Interviewer: The target is a DUF2288 domain-containing protein from Pseudomonadota, and the site spans neighbouring helices, strands and loops.

The target sequence is: MTDTSPLSSADQQLLRAKLNTETARIHWQELQRYFAAGKLISVAAELDLIEVAYQLASDNAAQLQQWLAAGLVQRVQDDQASQWQADEQEFWAVVVRPWVVIQPMKKEAH

The starting minibinder, 71 residues long, is: NNQEEDDFRELRYQLKLRGIKRLYMEAAAALANNGDGENAARIRTMMMMLMMLYPRTYREYMRFRARRARQ

Modelled complex:
Amino acid sequence: MTDTSPLSSADQQLLRAKLNTETARIHWQELQRYFAAGKLISVAAELDLIEVAYQLASDNAAQLQQWLAAGLVQRVQDDQASQWQADEQEFWAVVVRPWVVIQPMKKEAH
Amino acid sequence: NNQEEDDFRELRYQLKLRGIKRLYMEAAAALANNGDGENAARIRTMMMMLMMLYPRTYREYMRFRARRARQ
Repeated sequence: MTDTSPLSSADQQLLRAKLNTETARIHWQELQRYFAAGKLISVAAELDLIEVAYQLASDNAAQLQQWLAAGLVQRVQDDQASQWQADEQEFWAVVVRPWVVIQPMKKEAH
Repeated sequence: NNQEEDDFRELRYQLKLRGIKRLYMEAAAALANNGDGENAARIRTMMMMLMMLYPRTYREYMRFRARRARQ
């Protein structure tokens, strides 16, 4: 039996907990150099950032391809970057090598 | 290149430190709000998992916390 079988339930919980622990708030100013290097992947508001990070860390190419095709996950585009620079946007971010996976935080209401 | 790798490593480290601090503060707040054994046990388990997964970072955080408490 190959070791590509699913992790045990406990090991899956540990990986999600690790990714959650490594997730933090960051401003666009701190991310700009990683955008310039092509390292940023954005996650749509309706997805769970930790789940996306988990599937990336687990090399689930089929799930990633589905999200890319739906436009729910994508490399950060120039127009997004320009808007986020102007907005001084804040993100939840987690590193899943070789990517920095980000999700815009909603701004506070008035 | 070496600068890009250093920047990437530094970002990962900074996010880990911020994330551990966030989770510790959330656990401490949840424990203070509930105070009973079931939530306290869950929080204690989460803290043990953080210690097991990130022993160096956890030790650095605990050292920082202990210094503040002893001033």

How do they meet?

Designer: The binder's first helix lies across a hydrophobic patch formed by target Tyr34, Ala93, Val94, Val95 and Val100, bordered by charged residues including Glu22, Glu30, Arg33 and Arg97. Its second helix reaches target Leu14 and Lys18. Nothing here is measured; all structures and outcomes are computed.

Interviewer: Is F8L+R18F favourable or unfavourable for binding?

Designer: Unfavourable, by prediction. In the starting design, binder Phe8 rests against target Val95 and the stretch from Arg97 to Val100. Binder Arg18 touches target Ala24, hydrogen-bonds to the Arg25 backbone and forms a salt bridge with Glu30. The variant cannot be placed reliably, and neither swap can be blamed separately. The parent sequence, meaning the best design so far, stays unchanged.

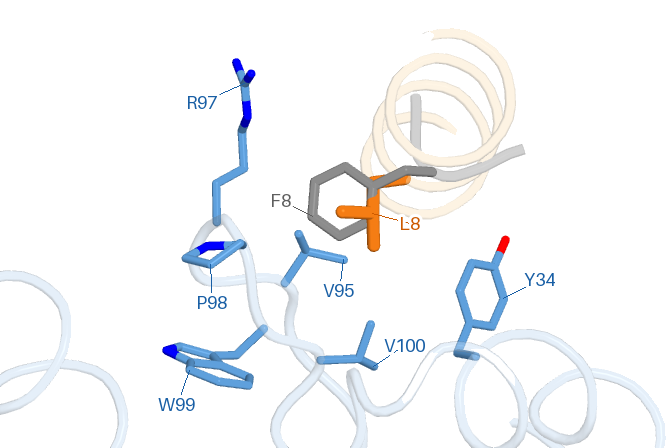
The F8L swap near target Tyr34, Val95 and Pro98, with the old side chain gray, the new one orange and target residues blue. The close-ups each come from a single predicted structure, whose polar contacts are dashed; a bond that most other predictions lack is treated as absent in the text.

Interviewer: Does R18N+I20Y improve, impair or maintain binding?

Designer: It likely impairs it, and no dependable complex emerges. Asparagine is probably too short to replace binder Arg18, and tyrosine adds bulk where binder Ile20 meets target Thr21. Either could be responsible, and both are dropped.

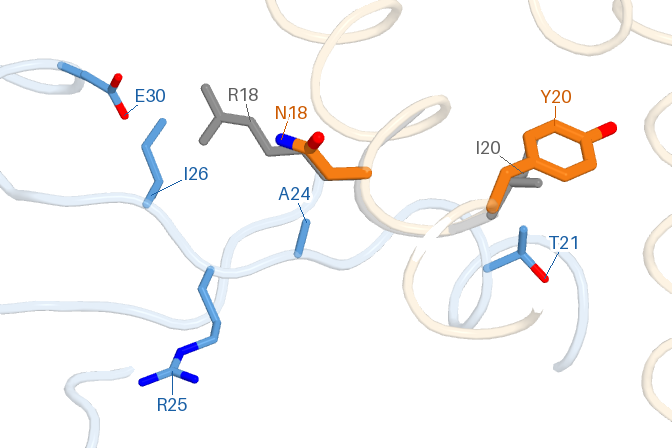
The R18N+I20Y swaps with target Thr21, Arg25 and Glu30.

Interviewer: Is binding preserved in the R12H variant?

Designer: Yes, it is predicted to be essentially preserved. Binder Arg12 forms a salt bridge with target Glu22 but sits near the positive target Lys18. Histidine hydrogen-bonds to Glu22 and keeps the contact with target Val95, so lost attraction may balance relieved repulsion. The parent sequence stands.

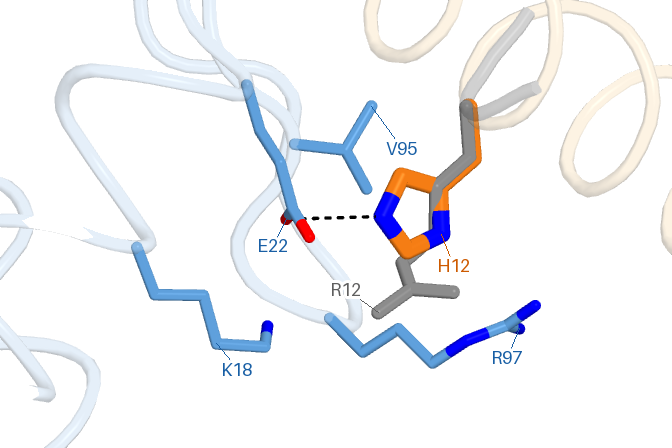
The R12H swap among target Lys18, Glu22, Val95 and Arg97.

Interviewer: Is I20S favourable or unfavourable?

Designer: Neither; it looks neutral in the prediction. Binder Ile20 leans on target Thr21, whereas the serine variant has a hydrogen bond between their backbones. The hydrophobic side chain seems dispensable, but the swap is not kept.

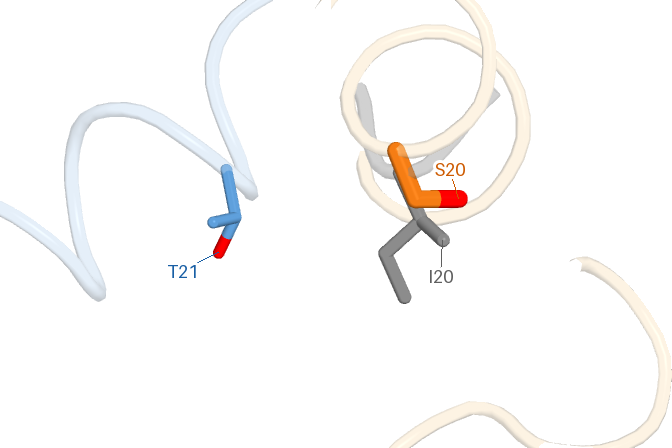
The I20S swap beside target Thr21.

Interviewer: What does F8L alone do to binding?

Designer: It is predicted to improve it. Binder Leu8 settles against target Tyr34 and Pro98, giving up the ring's wider reach. Binder Leu15 also gains target Ala24, while binder Asp7 loses its packing against target Arg33. A smaller side chain may let the helix seat better. F8L enters the parent sequence, and R18F now looks like the cause of the earlier pair's setback.

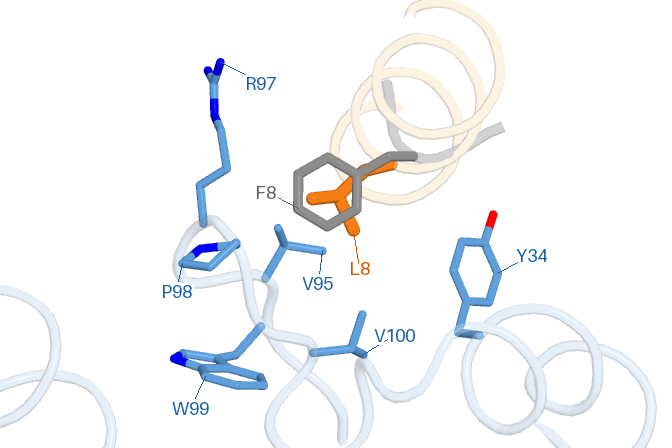
The F8L swap with target Tyr34, Val95, Pro98 and Trp99.

Interviewer: With Leu8 in place, does R12H preserve binding?

Designer: Yes, predicted binding is about the same. Histidine again trades the salt bridge to target Glu22 for a hydrogen bond. Binder Glu5 gains a salt bridge with target Arg97, but binder Leu8 and Ile20 lose target Tyr34 and Thr21, respectively. The parent sequence keeps arginine.

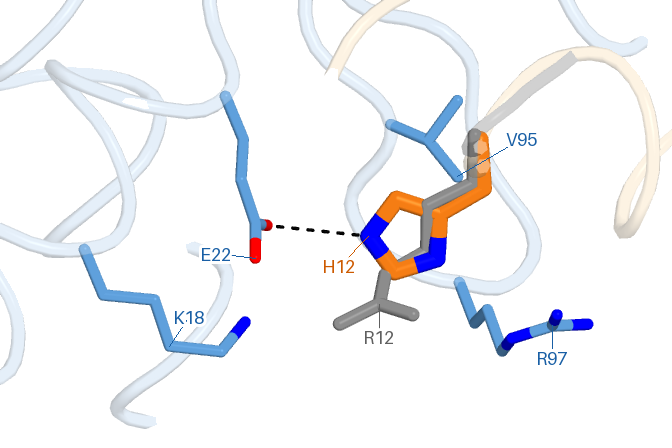
The R12H swap near target Glu22, Val95 and Arg97.

Interviewer: Does D36S help or hurt?

Designer: Neither, as modelled. Binder position 36 lies in a loop, where neither aspartate nor serine makes lasting contact with the target. The swap is left out.

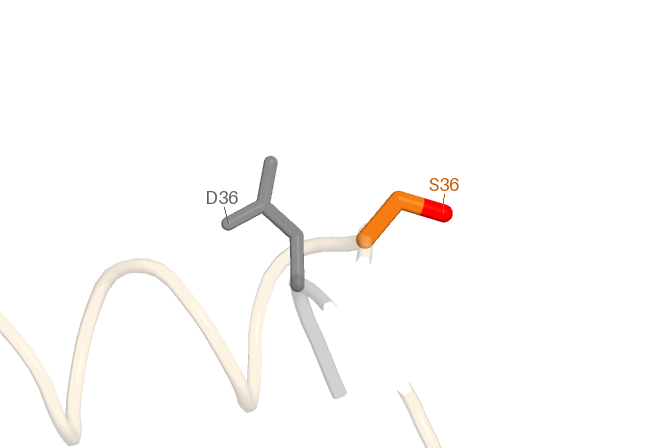
The D36S swap, with the old binder overlaid on the new pose and no target residue near enough to draw.

Interviewer: What is your estimate for L15F?

Designer: It is expected to impair binding. Binder Leu15 nestles among target Ala24, Ile26, Ala93 and Val94, and with phenylalanine there is no convincing placement. Both side chains are hydrophobic, so the ring is probably too large or rigid for this spot. Leucine stays.

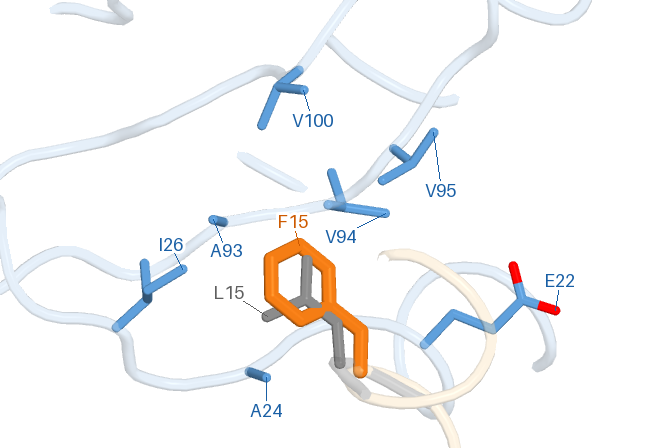
The L15F swap among target Ala24, Ile26, Ala93 and Val94.

Interviewer: Is binding preserved with R18E?

Designer: No, predicted binding is reduced, and the binder's position becomes uncertain. Glutamate cannot donate arginine's hydrogen bond to the target Arg25 backbone, and it would put a negative charge beside target Glu30. That plausibly turns attraction into repulsion, and the swap is dropped.

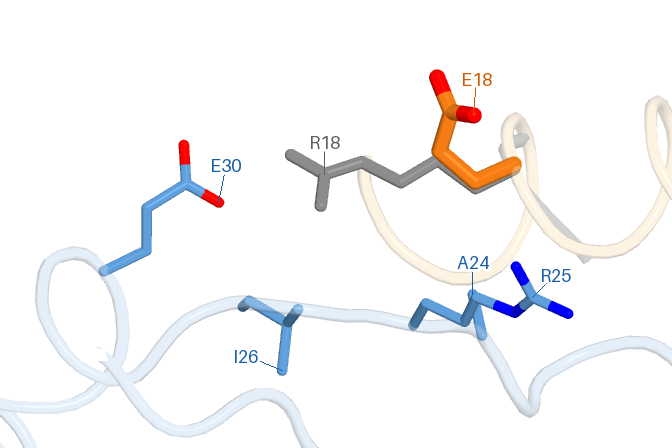
The R18E swap with target Ala24, Arg25, Ile26 and Glu30.

Interviewer: Is R12H+L23V favourable or unfavourable?

Designer: Favourable in the prediction, so both join the parent sequence. Binder His12 hydrogen-bonds to target Glu22 and avoids the like-charge pairing with target Lys18. Further along the first helix, Val23 keeps leucine's contact with target Thr21 but not Asn20. Binder Asp7 regains its packing against target Arg33, while binder Leu8 loses target Tyr34. Since R12H alone is neutral, the gain could come from L23V or from the combination; the contacts do not settle it.

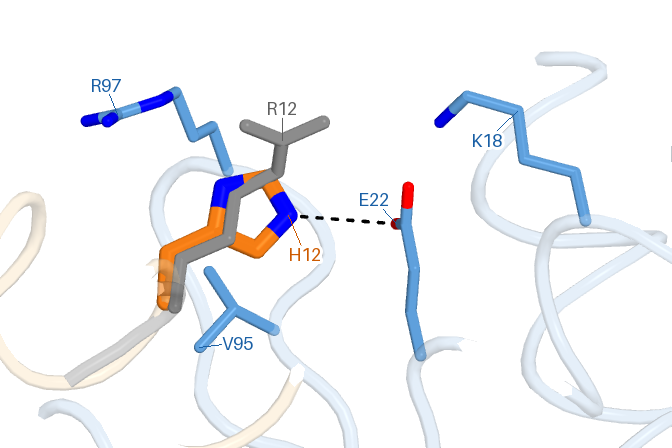
The R12H swap beside target Lys18, Glu22 and Val95.

Interviewer: Does D6E improve, impair or maintain binding?

Designer: It likely maintains it. Binder Asp6 is on the first helix but has no stable target partner, and the longer glutamate finds none either. It is not carried forward.

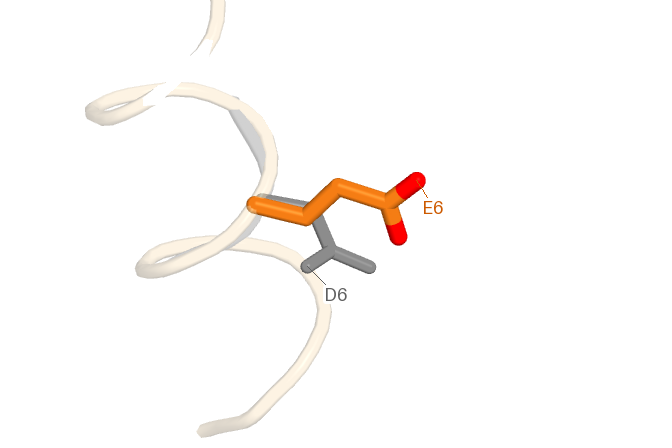
The D6E swap, with no target residue close enough to show.

Interviewer: Does the M49E variant retain binding?

Designer: Yes, essentially, according to the prediction. On the binder's second helix, methionine and glutamate both touch target Leu14. Glutamate's carbon stem may be enough for that contact. The parent sequence is unchanged.

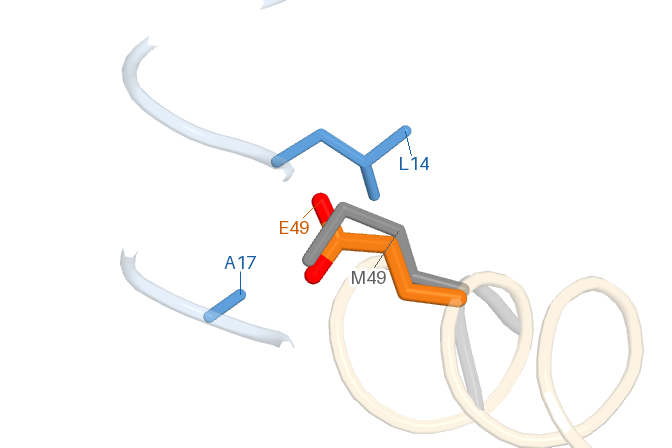
The M49E swap near target Leu14 and Ala17.

Interviewer: Is A30E favourable or unfavourable?

Designer: Neither; the computed effect is neutral. Binder Ala30, on the first helix, does not consistently meet the target, and nor does glutamate. Alanine stays.

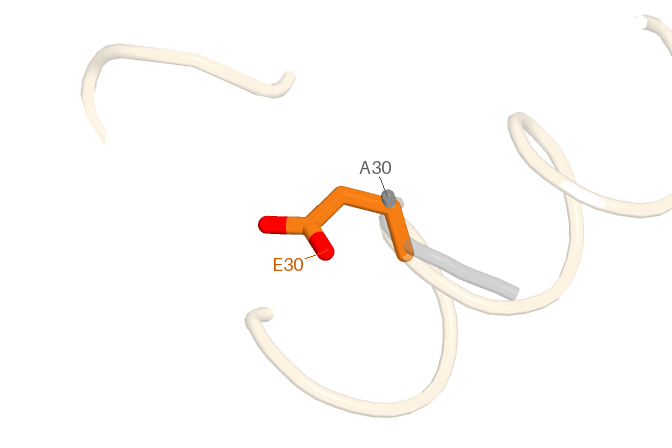
The A30E swap, with no target residue within drawing range.

Interviewer: How does M46T+M51R affect binding?

Designer: It is expected to maintain it. Neither of these second-helix positions engages the target steadily, before or after. Binder Ile20 loses its contact with target Thr21 at no apparent cost. Neither swap is adopted.

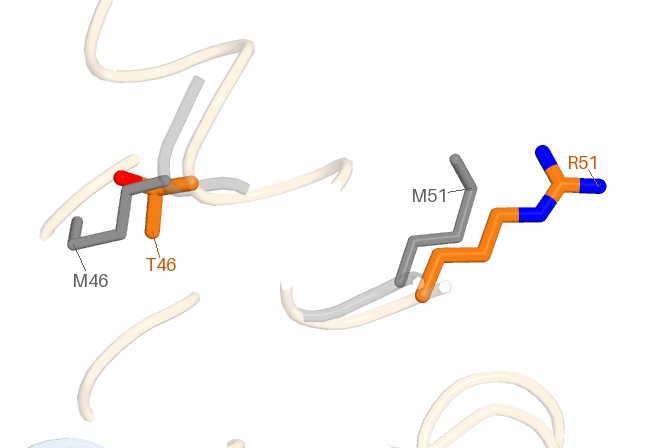
The M46T+M51R swaps, with no target residue near enough to appear.

Interviewer: Is binding preserved in R18Y+M49I?

Designer: No, it is predicted to fall. Binder Tyr18 only grazes target Ala24 and lacks arginine's bonds to target Arg25 and Glu30. Binder Ile49 lets go of target Leu14, and a new salt bridge from binder Glu10 to target Arg33 does not compensate. Given R18E, losing arginine is the likelier cause, though M49I may contribute. Both are discarded.

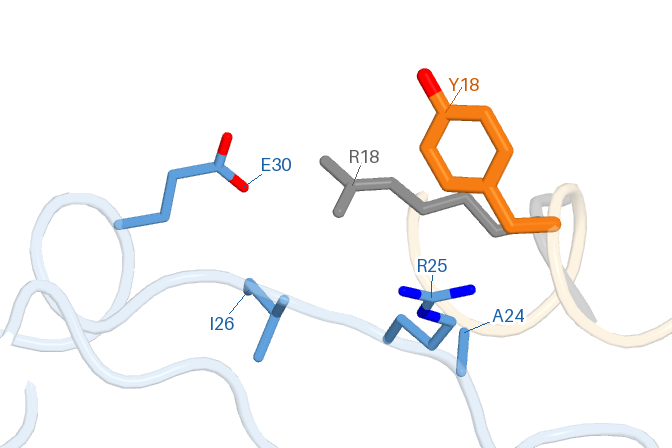
The R18Y swap beside target Ala24, Arg25 and Glu30.

Interviewer: Is R9Q favourable or unfavourable?

Designer: Strongly favourable, by prediction. Binder Arg9, on the first helix, sits close to target Arg97, positive against positive. Neutral glutamine hydrogen-bonds to that arginine, which probably replaces a repulsion with an attraction. Binder His12 also gains packing against target Glu22. The improvement comes even though binder Met49 loses target Leu14, and binder Leu50 and Tyr54 lose target Thr21. R9Q joins the parent sequence.

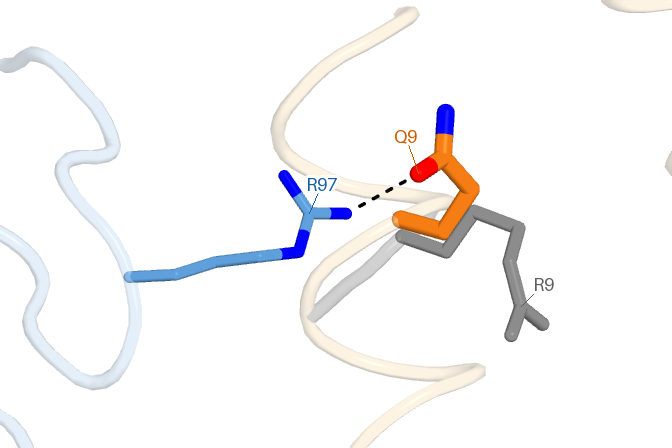
The R9Q swap next to target Arg97.

Interviewer: Does Q3E improve, impair or maintain binding?

Designer: It likely impairs it, by a large margin. Neither glutamine nor glutamate at the start of the binder's first helix holds a target contact. Elsewhere, binder Leu53 gains target Leu14, and binder Tyr54 packs against and hydrogen-bonds to target Glu22. These contacts do not explain the drop. The parent sequence keeps Gln3.

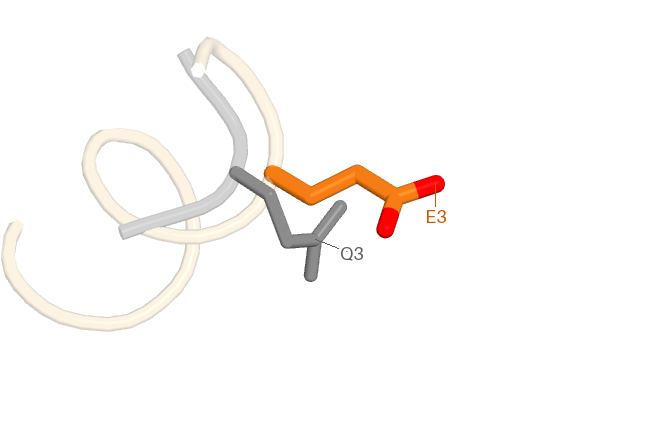
The Q3E swap, with no target residue close enough to draw.

Interviewer: Is binding preserved with Q3E+M46I?

Designer: No, predicted binding is greatly reduced. Neither position has a lasting target partner. Binder Met49 regains target Leu14 and binder Tyr54 engages target Glu22, while binder Asp7 loses its packing against target Tyr34. Q3E alone is enough for a large loss, and M46I does not rescue it, so neither is kept.

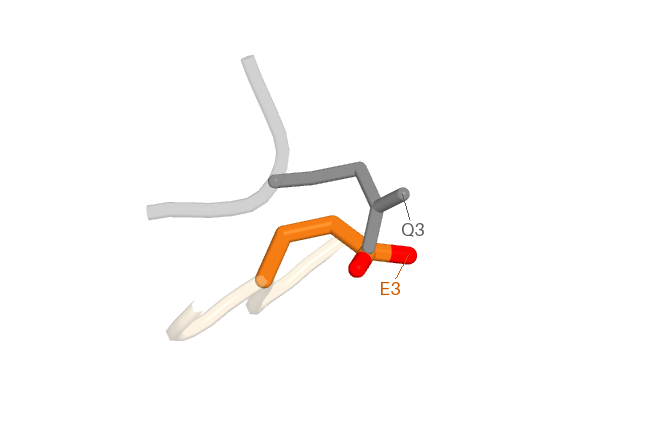
The Q3E swap, with the old binder overlaid on the new pose and no target residue in drawing range.

Interviewer: Which design comes out best overall?

Designer: The one carrying F8L+R9Q+R12H+L23V. It is predicted to bind far better than the starting design, with a confidently modelled interface.

Its sequence is: NNQEEDDLQELHYQLKLRGIKRVYMEAAAALANNGDGENAARIRTMMMMLMMLYPRTYREYMRFRARRARQ

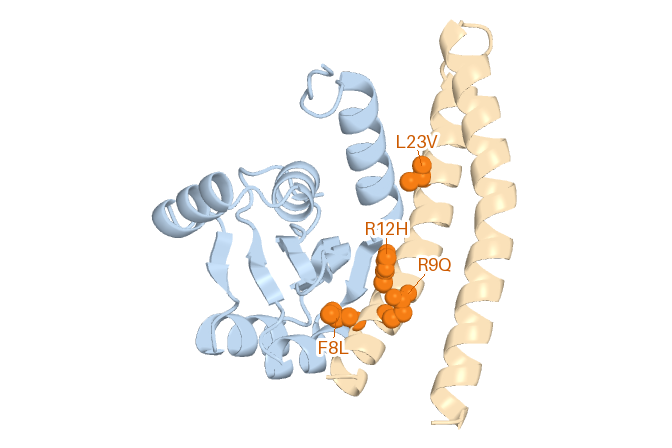
The whole final complex, with the target pale blue, the binder pale orange and side chains that differ from the start as orange spheres.

Interviewer: What does this target want from a binder?

Designer: The predictions favour one helix carrying the interface, with leucines on the hydrophobic patch. Binder Leu8 and Leu11 cover target Tyr34 and Val95, and binder Leu15 fits among target Ala24, Ile26, Ala93 and Val94. Leucine fares better than phenylalanine at both 8 and 15.

Around that core, they favour polar groups matched to the target's charges. Binder Arg18 links target Glu30 and the Arg25 backbone, and neutral Gln9 on the binder suits target Arg97. Binder His12 hydrogen-bonds to target Glu22 and Arg97, though a gain appears only alongside binder Val23. Other contacts are present but untested by swaps: binder Glu5 and Asp7 pair with target Arg97 and Arg33, respectively, and binder Arg22 bonds to the backbone of target Asn20 and Thr23 while resting on Trp92.

The predictions argue against replacing binder Arg18, since every variant lacking it fares worse, and against arginine at binder position 9. They also disfavour glutamate at position 3, for reasons the contacts leave open. The second helix appears to matter less, as the best design does without its contacts.